The binder covers an exposed strand of the target, the loops at either end of it, and parts of two neighboring helices. This surface offers backbone groups for strand pairing, hydrophobic patches and several charged side chains. The target is the bifunctional protein PyrR from Lentisphaerota, and the binder is a 93-residue minibinder.

Target sequence: MDSTPDKTHLMDAEEISALIDKIAQEICDKNKYANQDDFVFIGIHRGGVPLAERLVKSIEKKARFLPPLGTLDISMYRDDIGMRKTLPYIFETRIPFDINGKVIILVDDVLQSGRSIRAALDAITDYGRPAIVRLATLLDRGLREFPINADYVGKFVDVPPEERIKINWHEYCGEEDYVYTVRNRKESIS

Starting binder sequence: SKEAAAERLAKELVELLKSSEDPDVVVEPEDVEEIREKARTIVLEGIQAYAARIPSGLAFLVRPLPAIEPGTLRYRLKDLQNPSNIREVTVPV

Computed backbone of the complex, before any changes:
């Protein structure tokens, strides 16, 4: 093993696009009799935001209605916040609509432990009382630590537990989208 | 006016953050300007849930509440570094 590469390609932009379209179609199909005005989307920073943006655009094409979209930072609601000596980095929570009585489609890019979703649910209680919260995720890799599952899943993936899943979003990096896994921190541990 | 309401909201946010008993929490003049800009966004764009941390580390949440009196806006303000530090304010438009 020369130079210890730690990055493995998992999915390209075309596959990501197809999964996003699949999720958008499922949301439309399962809610075709519901009032469109009741639905809002909230993307969890960071990776949930570009996913949510693309989902609402796909839904607009399918249902001729662009759902309202907000963004949510959860760093202040993590269960380990009181153990830190410095404030964690916060992106901006910006929700330009009333969530009371709404069906929130909460969006995160990779579902693993469920801890980020628990924190998002806690954060939402500061902003109002939705009627329903549903969860959409691009990838479910398992390894749950909380009893939390998504209502809409792009793909279930089987990735070794020691590896982390990363998604490069064009919106953040300027390069074409792809999914990869990262491991091999042996040099820093020894 | 909405501009006057935004200025009043900014003042209330500054007072909330200054009321912290944490000695590491200090509100500087440049923080006040950052808070003013955020308050203008909240009021002028009609934001229904807002939270941010400004560069100095001050962090806050603003949520509109239903108005009680005509010609006013109501907000719930929360200091995210000291979450029990909560204030409800009414600002004239």
């Amino acid at each position: 093993m020369d130079s210890t590469p730690d990055k493995t390609h998992l999915m390209d932009a075309e596959e990501i696009s197809a999964l996003i379209d699949k999720i958008a179609q499922e949301i439309c199909d399962k809610n075709k009799y519901a009032n469109q005005d009741d639905f809002v989307f909230i993307g969890i920073h960071r990776g949930g935001v570009p996913l949510a943006e693309r989902l609402v655009k796909s839904i607009e094409k399918k249902a001729r209605f662009l759902p309202p979209l907000g963004t949510l930072d959860i760093s202040m609601y993590r269960d380990d916040i009181g153990m830190r000596k410095t404030l964690p980095y916060i992106f901006e929570t910006r929700i330009p609509f009333d969530i009371n009585g709404k069906v929130i489609i909460l969006v995160d890019d990779v579902l693993q432990s469920g801890r980020s979703i628990r924190a998002a649910l806690d954060a939402i209680t500061d902003y109002g009382r939705p009627a329903i919260v549903r969860l959409a995720t691009l990838l479910d890799r398992g390894l749950r630590e909380f009893p939390i599952n998504a209502d809409y899943v792009g793909k279930f993936v089987d990735v070794p537990p020691e590896e982390r899943i990363k998604i490069n979003w064009h919106e953040y990096c300027g390069e074409e989208d792809y999914v990869y896994t990262v491991r091999n921190r042996k040099e820093s541990i020894s | 006016s909405k501009e006057a309401a935004a200025e009043r909201l900014a003042k209330e946010l500054v007072e909330l953050l200054k009321s912290s008993e944490d000695p590491d929490v200090v509100v500087e003049p440049e923080d006040v300007e950052e808070i003013r800009e955020k308050a203008r966004t909240i009021v002028l764009e009609g934001i229904q849930a807002y939270a941010a941390r400004i560069p100095s580390g001050l962090a806050f949440l603003v949520r509109p509440l239903p108005a009680i009196e005509p010609g006013t806006l109501r907000y719930r303000l929360k200091d995210l570094q000291n979450p029990s530090n909560i204030r409800e304010v009414t600002v004239p438009v």

All structures and outcomes below are computed predictions, and none has been checked by experiment.

In the starting design, the binder's first strand pairs with the target's strand: Gln48 and Ala49 form backbone hydrogen bonds with target Ile95, and Ala51 with target Thr93. Binder Leu61, Arg63 and Lys78 meet the helix carrying target Asp126 and Tyr127. Each mutant is compared with the parent, meaning the best design up to that point.

## Mutant 1: Gln48 to Asn, Ala49 to Lys

Predicted binding deteriorates after swapping Gln48 to Asn and Ala49 to Lys. In the parent, both residues hydrogen-bond to the backbone of target Ile95. Gln48 also lies against target Pro96, Phe97 and Asp98, and Ala49 against Ile95 and Tyr127.

The mutant cannot be placed reliably on the target. A long, charged lysine may not fit where a methyl group sits between hydrophobic residues, and the shorter asparagine may cover less of the loop, but the two effects cannot be separated. The parent is retained.

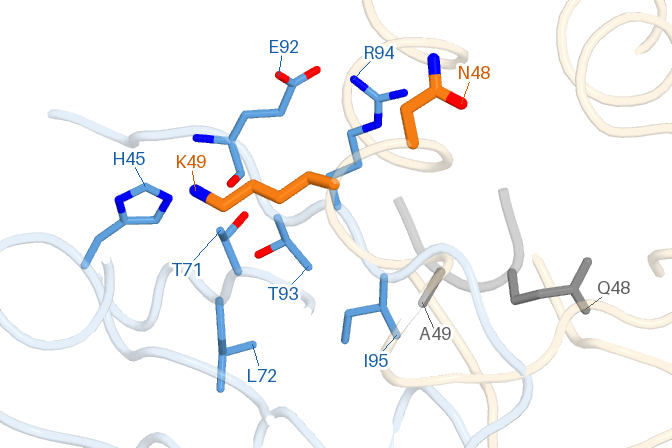
Ala49 to Lys and Gln48 to Asn, laid onto the parent's pose near target Thr93, Arg94 and Ile95, with old side chains in gray, new ones in orange and target residues in blue. Here and below, any dashes link polar atoms that lie close in one sampled model; a bond that most other predictions lack is treated as absent in the text.

## Mutant 2: Ala51 to Phe

Upon swapping Ala51 to Phe, the complex is predicted to form less readily. Ala51 belongs to the paired strand and bonds to the backbone of target Thr93. With phenylalanine, no dependable binding arrangement emerges. The ring probably needs more room than the closely paired strands allow, and the swap is dropped.

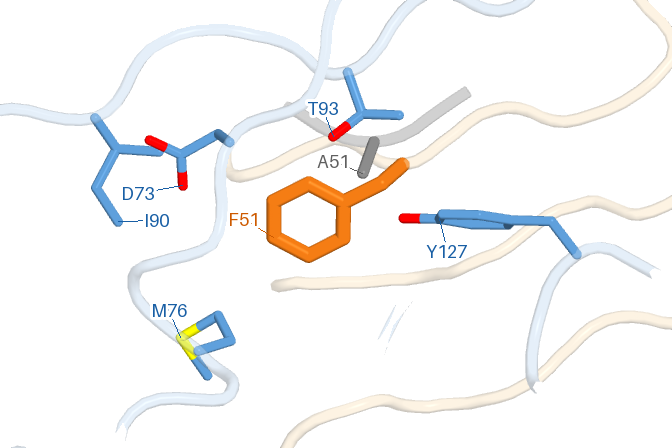
Ala51 to Phe, with target Met76, Ile90, Thr93 and Tyr127.

## Mutant 3: Leu61 to Tyr

The modelled outcome of swapping Leu61 to Tyr is a loss in target engagement. From the binder's second strand, Leu61 rests against target Asp126 and Tyr127. The mutant's position on the target is uncertain, so its contacts cannot be read. A longer, rigid ring with a polar tip may suit this helix surface less well than leucine, which stays.

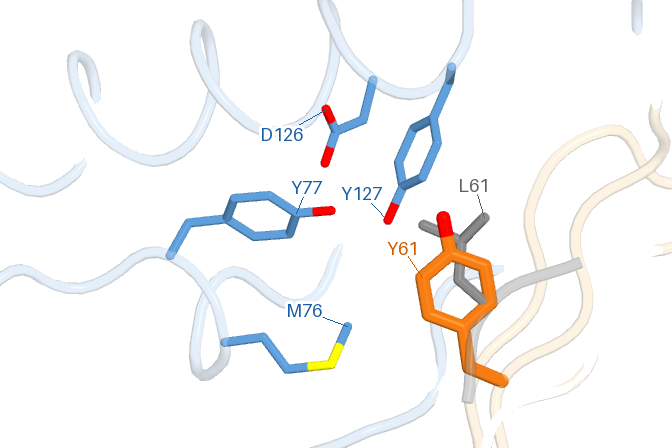
Leu61 to Tyr, with target Met76, Tyr77, Asp126 and Tyr127.

## Mutant 4: Arg53 to Gln

For predicted binding, swapping Arg53 to Gln is beneficial. Arg53, on the first strand, lies against target Leu87 and Ile90 without forming a salt bridge. Glutamine contacts Tyr89 and Ile90 and adds a hydrogen bond to the Ile90 backbone. Binder Leu80 also shifts from target Met76 to Ile90.

A neutral amide plausibly suits this uncharged stretch of loop because it can both pack and bond to the exposed backbone. This mutant becomes the parent.

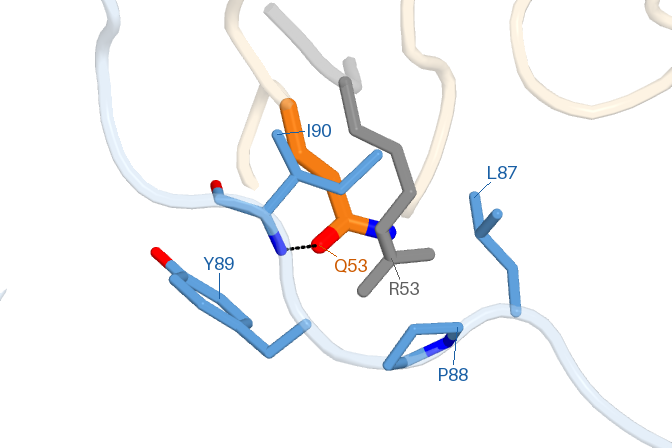
Arg53 to Gln, with target Leu87, Pro88, Tyr89 and Ile90.

## Mutant 5: Glu45 to Gln

Computed binding deteriorates sharply after swapping Glu45 to Gln. Glu45, in the binder's second helix, forms a salt bridge with target Arg94, whereas the mutant has no well-defined placement. Because glutamine keeps nearly the same shape, the missing negative charge is the likely cause. Glu45 is kept.

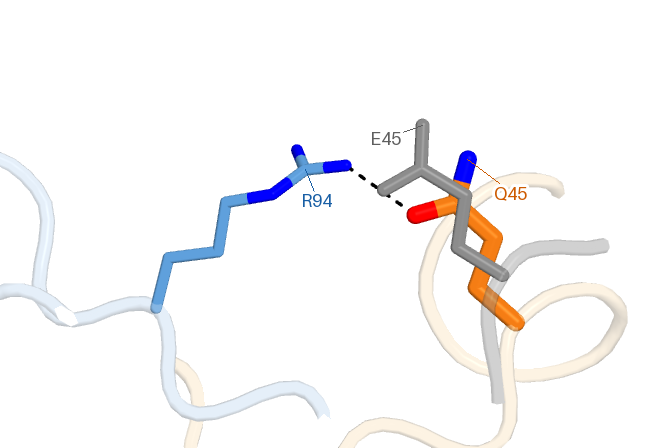
Glu45 to Gln, with target Arg94.

## Mutant 6: Ala49 to Ser, Tyr50 to Thr, Arg63 to Lys

Upon swapping Ala49 to Ser, Tyr50 to Thr and Arg63 to Lys, the complex is expected to form far less readily. In the parent, Ala49 sits against target Ile95 and Tyr127, and Tyr50 contacts and hydrogen-bonds to target Glu92. Arg63, on the second strand, bonds to the backbone of target Asp126 and leans on Tyr127.

The mutant yields no trustworthy complex. The swaps put a hydroxyl beside hydrophobic residues, remove an aromatic ring and replace a guanidinium group with a smaller amine. Any of these could contribute, and none is carried forward.

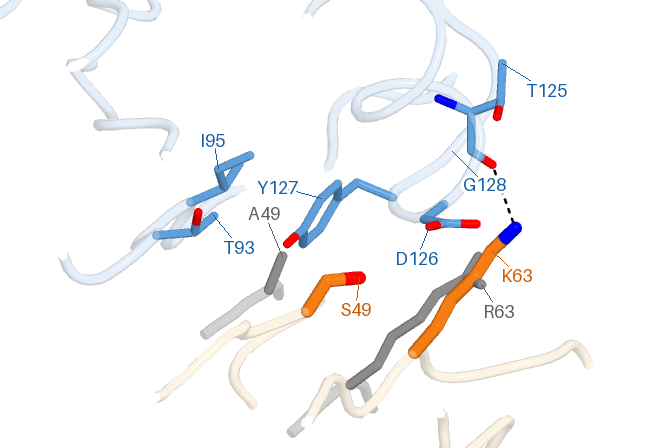
Ala49 to Ser and Arg63 to Lys, with target Thr93, Ile95, Asp126 and Tyr127.

## Mutant 7: Ala51 to His

The predicted outcome of swapping Ala51 to His is a large loss in engagement. The parent's backbone bond to target Thr93 has no clear counterpart, since the mutant does not dock convincingly. A polar ring and a nonpolar ring have now both been unfavorable here, which points to bulk as the shared problem. Alanine remains.

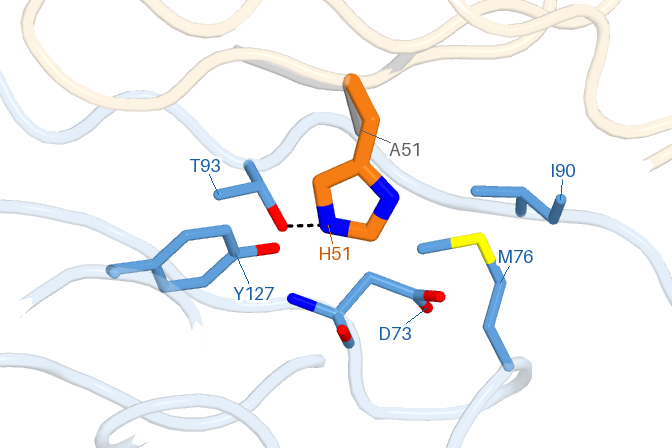
Ala51 to His, with target Asp73, Met76, Ile90 and Thr93.

## Mutant 8: Tyr50 to Arg

For modelled binding, swapping Tyr50 to Arg is very harmful. Tyr50 lies over target Glu92 and hydrogen-bonds to it. Arginine could in principle pair with that glutamate, but the prediction settles on no reliable arrangement. Loss of the flat ring may be responsible, as may repulsion from nearby target Arg94. The parent is unchanged.

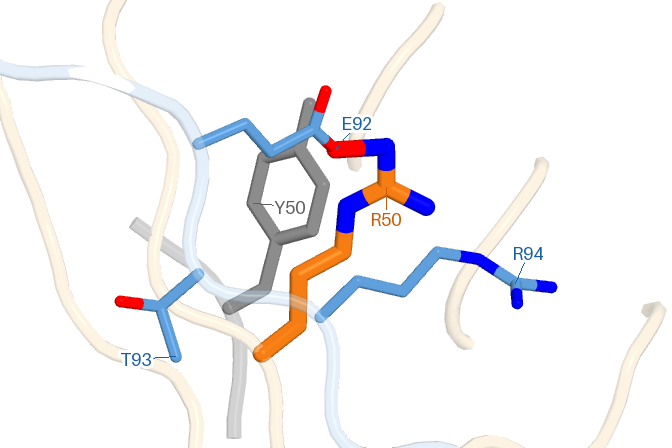
Tyr50 to Arg, with target Glu92, Thr93 and Arg94.

## Mutant 9: Ile47 to Met

Predicted binding improves greatly after swapping Ile47 to Met. In the loop leading into the first strand, isoleucine touches only target Pro96, while methionine reaches Arg94, Ile95 and Pro96. Binder Tyr50 also gains contact with target Arg94, and binder Arg63 gains a hydrogen bond to the backbone of target Tyr127.

The longer, unbranched side chain appears able to follow the target's strand and may help its neighbors settle. This mutant is the new parent.

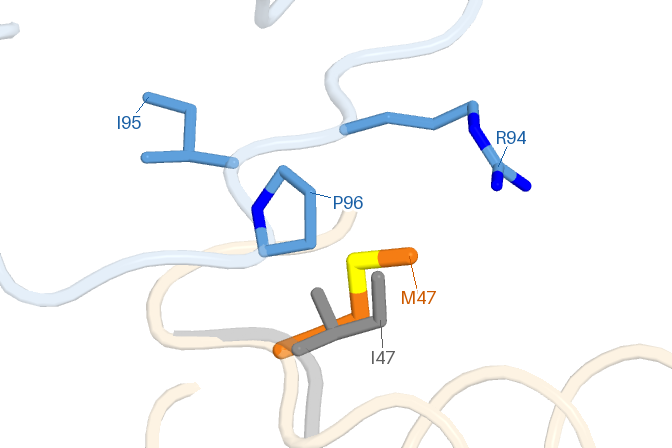
Ile47 to Met, with target Arg94, Ile95 and Pro96.

## Mutant 10: Leu61 to Tyr in the current parent

Upon swapping Leu61 to Tyr in this background, the modelled complex again forms less readily. This time the mutant can be placed, and tyrosine contacts target Tyr127 just as leucine does. The contacts therefore do not explain the loss, although the larger ring evidently gains no new partner. Leucine is retained.

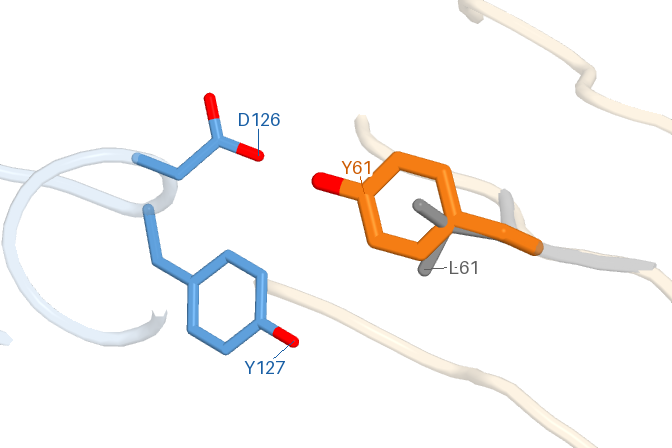
Leu61 to Tyr, with target Asp126 and Tyr127.

## Mutant 11: Gln48 to Tyr, Ala49 to Gly

The computed outcome of swapping Gln48 to Tyr and Ala49 to Gly is an improvement in engagement. Both positions keep their backbone bonds to target Ile95. In the current parent, the Gln48 side chain touches only target Phe97, whereas tyrosine spans Pro96, Phe97 and Asp98. Glycine gives up alanine's packing against target Ile95 and Tyr127.

Elsewhere, binder Leu61 regains contact with target Asp126, and binder Lys78 recovers its salt bridge to that residue. Binder Gln53 loses target Tyr89, and binder Leu80 loses target Ile90. The ring may cover the loop better, or glycine may allow a closer approach, but neither swap is tested alone. Both are carried forward.

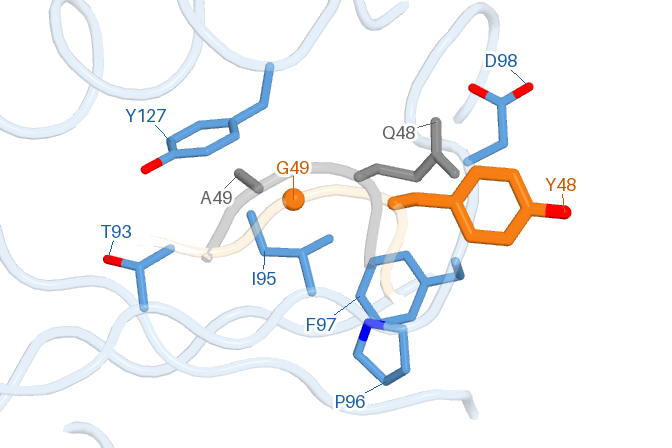
Gln48 to Tyr and Ala49 to Gly, with target Ile95, Pro96, Phe97, Asp98 and Tyr127.

## Mutant 12: Gly49 to Asp

For predicted binding, swapping Gly49 to Asp is strongly harmful. Glycine meets target Ile95 through the backbone alone, and with aspartate the binder's location becomes uncertain. A carboxylate beside target Ile95 and Tyr127 would probably be crowded and poorly hydrated. This reading agrees with the losses in the mutants carrying Lys49 or Ser49, though those include other swaps. Glycine stays.

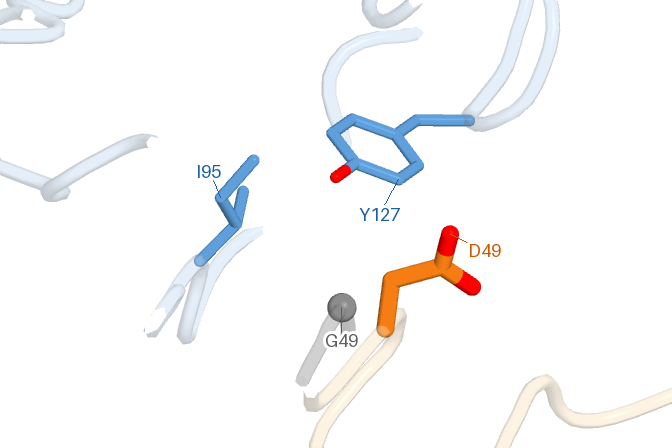
Gly49 to Asp, with target Ile95 and Tyr127.

## Mutant 13: Gln53 to Val

Modelled binding deteriorates markedly after swapping Gln53 to Val. In this parent, glutamine hydrogen-bonds to the backbone of target Pro88 and Ile90 and rests against Ile90. Valine keeps the packing but cannot form the side-chain bonds, and binder Gln81 loses its contact with target Leu87.

Together with the earlier comparison to arginine, this suggests that the loop prefers a neutral side chain able to bond to its backbone. Gln53 is kept.

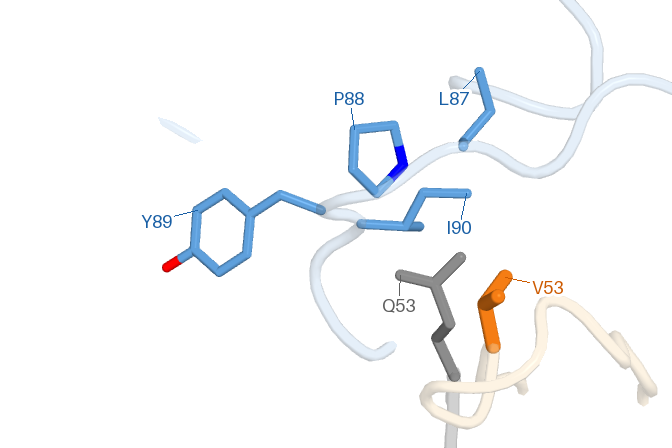
Gln53 to Val, with target Leu87, Pro88, Tyr89 and Ile90.

## Mutant 14: Leu16 to Phe, Pro64 to Arg, Gln81 to Asn

Upon swapping Leu16 to Phe, Pro64 to Arg and Gln81 to Asn, the complex is predicted to form more readily. Position 16 in the first helix and position 64 in the second strand have no persistent target contact before or after. In a binder loop, Gln81 lies against target Leu87, while asparagine only grazes target Met76. Binder Tyr48 loses contact with target Pro96.

These contacts do not account for the gain. An effect on the binder's own fold is possible, but no single swap can be credited. All three enter the parent.

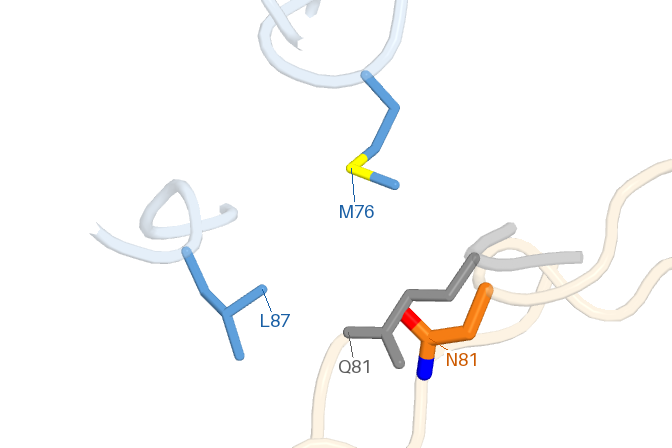
Gln81 to Asn, with target Met76 and Leu87.

## Mutant 15: Tyr50 to Phe

The expected outcome of swapping Tyr50 to Phe is essentially no change in engagement. Phenylalanine loses the hydrogen bond to target Glu92 but still covers Glu92 and Arg94. Binder Gln53 gains a bond to the backbone of target Pro88, and binder Lys78 adds packing against target Asp126.

Set beside the arginine mutant, this suggests that the ring matters more than its hydroxyl. The parent keeps tyrosine.

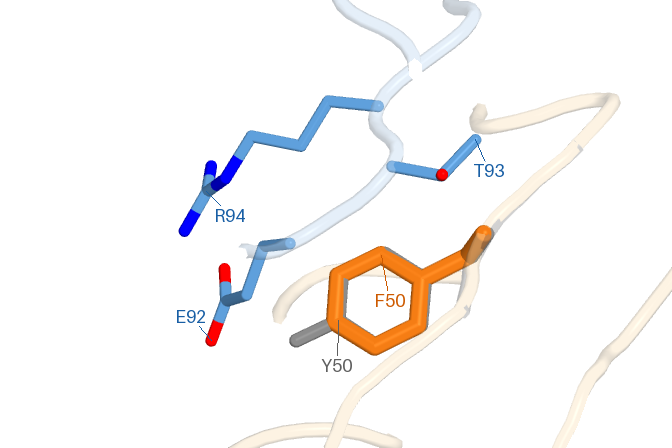
Tyr50 to Phe, with target Glu92, Thr93 and Arg94.

## Mutant 16: Asn81 to Lys

For predicted binding, swapping Asn81 to Lys is inconsequential. Asparagine only brushes target Met76, while the longer lysine lies against target Leu87. Restoring a Leu87 contact brings no evident benefit, so this loop position seems to contribute little. Asn81 remains.

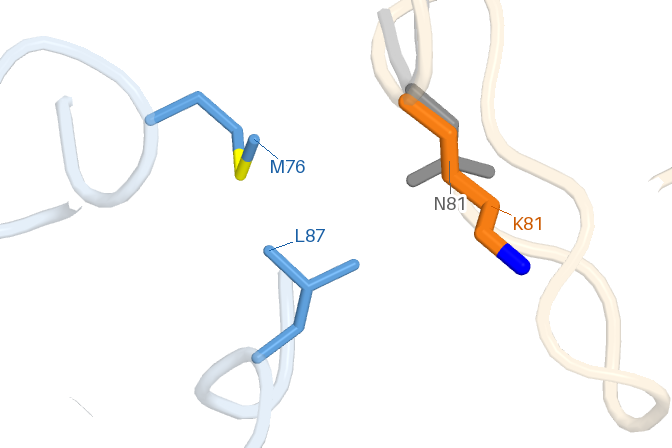
Asn81 to Lys, with target Met76 and Leu87.

## Final design and target preferences

The best design overall is mutant 14, whose predicted binding is far better than that of the starting design and whose interface is modelled with confidence. It carries Leu16 to Phe, Ile47 to Met, Gln48 to Tyr, Ala49 to Gly, Arg53 to Gln, Pro64 to Arg and Gln81 to Asn.

Final binder sequence: SKEAAAERLAKELVEFLKSSEDPDVVVEPEDVEEIREKARTIVLEGMYGYAAQIPSGLAFLVRRLPAIEPGTLRYRLKDLNNPSNIREVTVPV

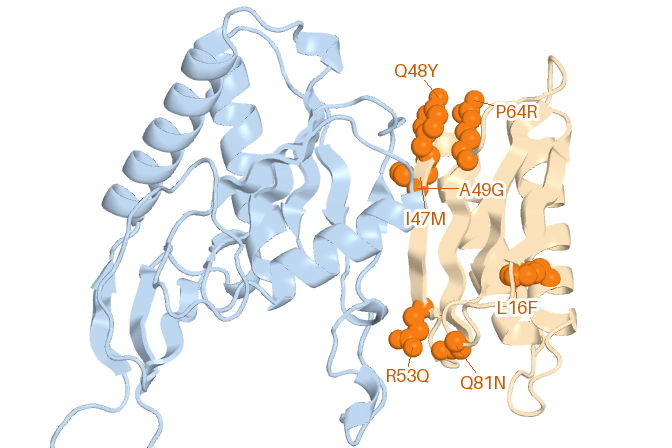
The whole final complex, with the target in pale blue, the binder in pale orange and side chains that differ from the start as orange spheres.

The predictions favor a binder strand that pairs with target Thr93 and Ile95 through the backbone of positions 48, 49 and 51. Positions 49 and 51 do best when small, with alanine at 51 and glycine at 49, the latter tested only together with Tyr48 against target Phe97 and Asp98. Around this core, the predictions favor a flexible methionine at 47 over target Arg94 and Pro96, an aromatic ring at 50 over Glu92 and Arg94, and glutamine at 53 beside Ile90. Binder Leu61 and Arg63 cover target Tyr127.

Charge pairing completes the modelled interface. Binder Glu45 pairs with target Arg94, and removing its charge causes a large predicted loss. Binder Lys38 and Lys78 form salt bridges with target Glu92 and Asp126, respectively, although neither is tested by a swap. The changes to avoid, on these predictions, are a neutral residue in place of Glu45, charge at 49, arginine at 50, bulky rings at 51, valine at 53 and tyrosine at 61.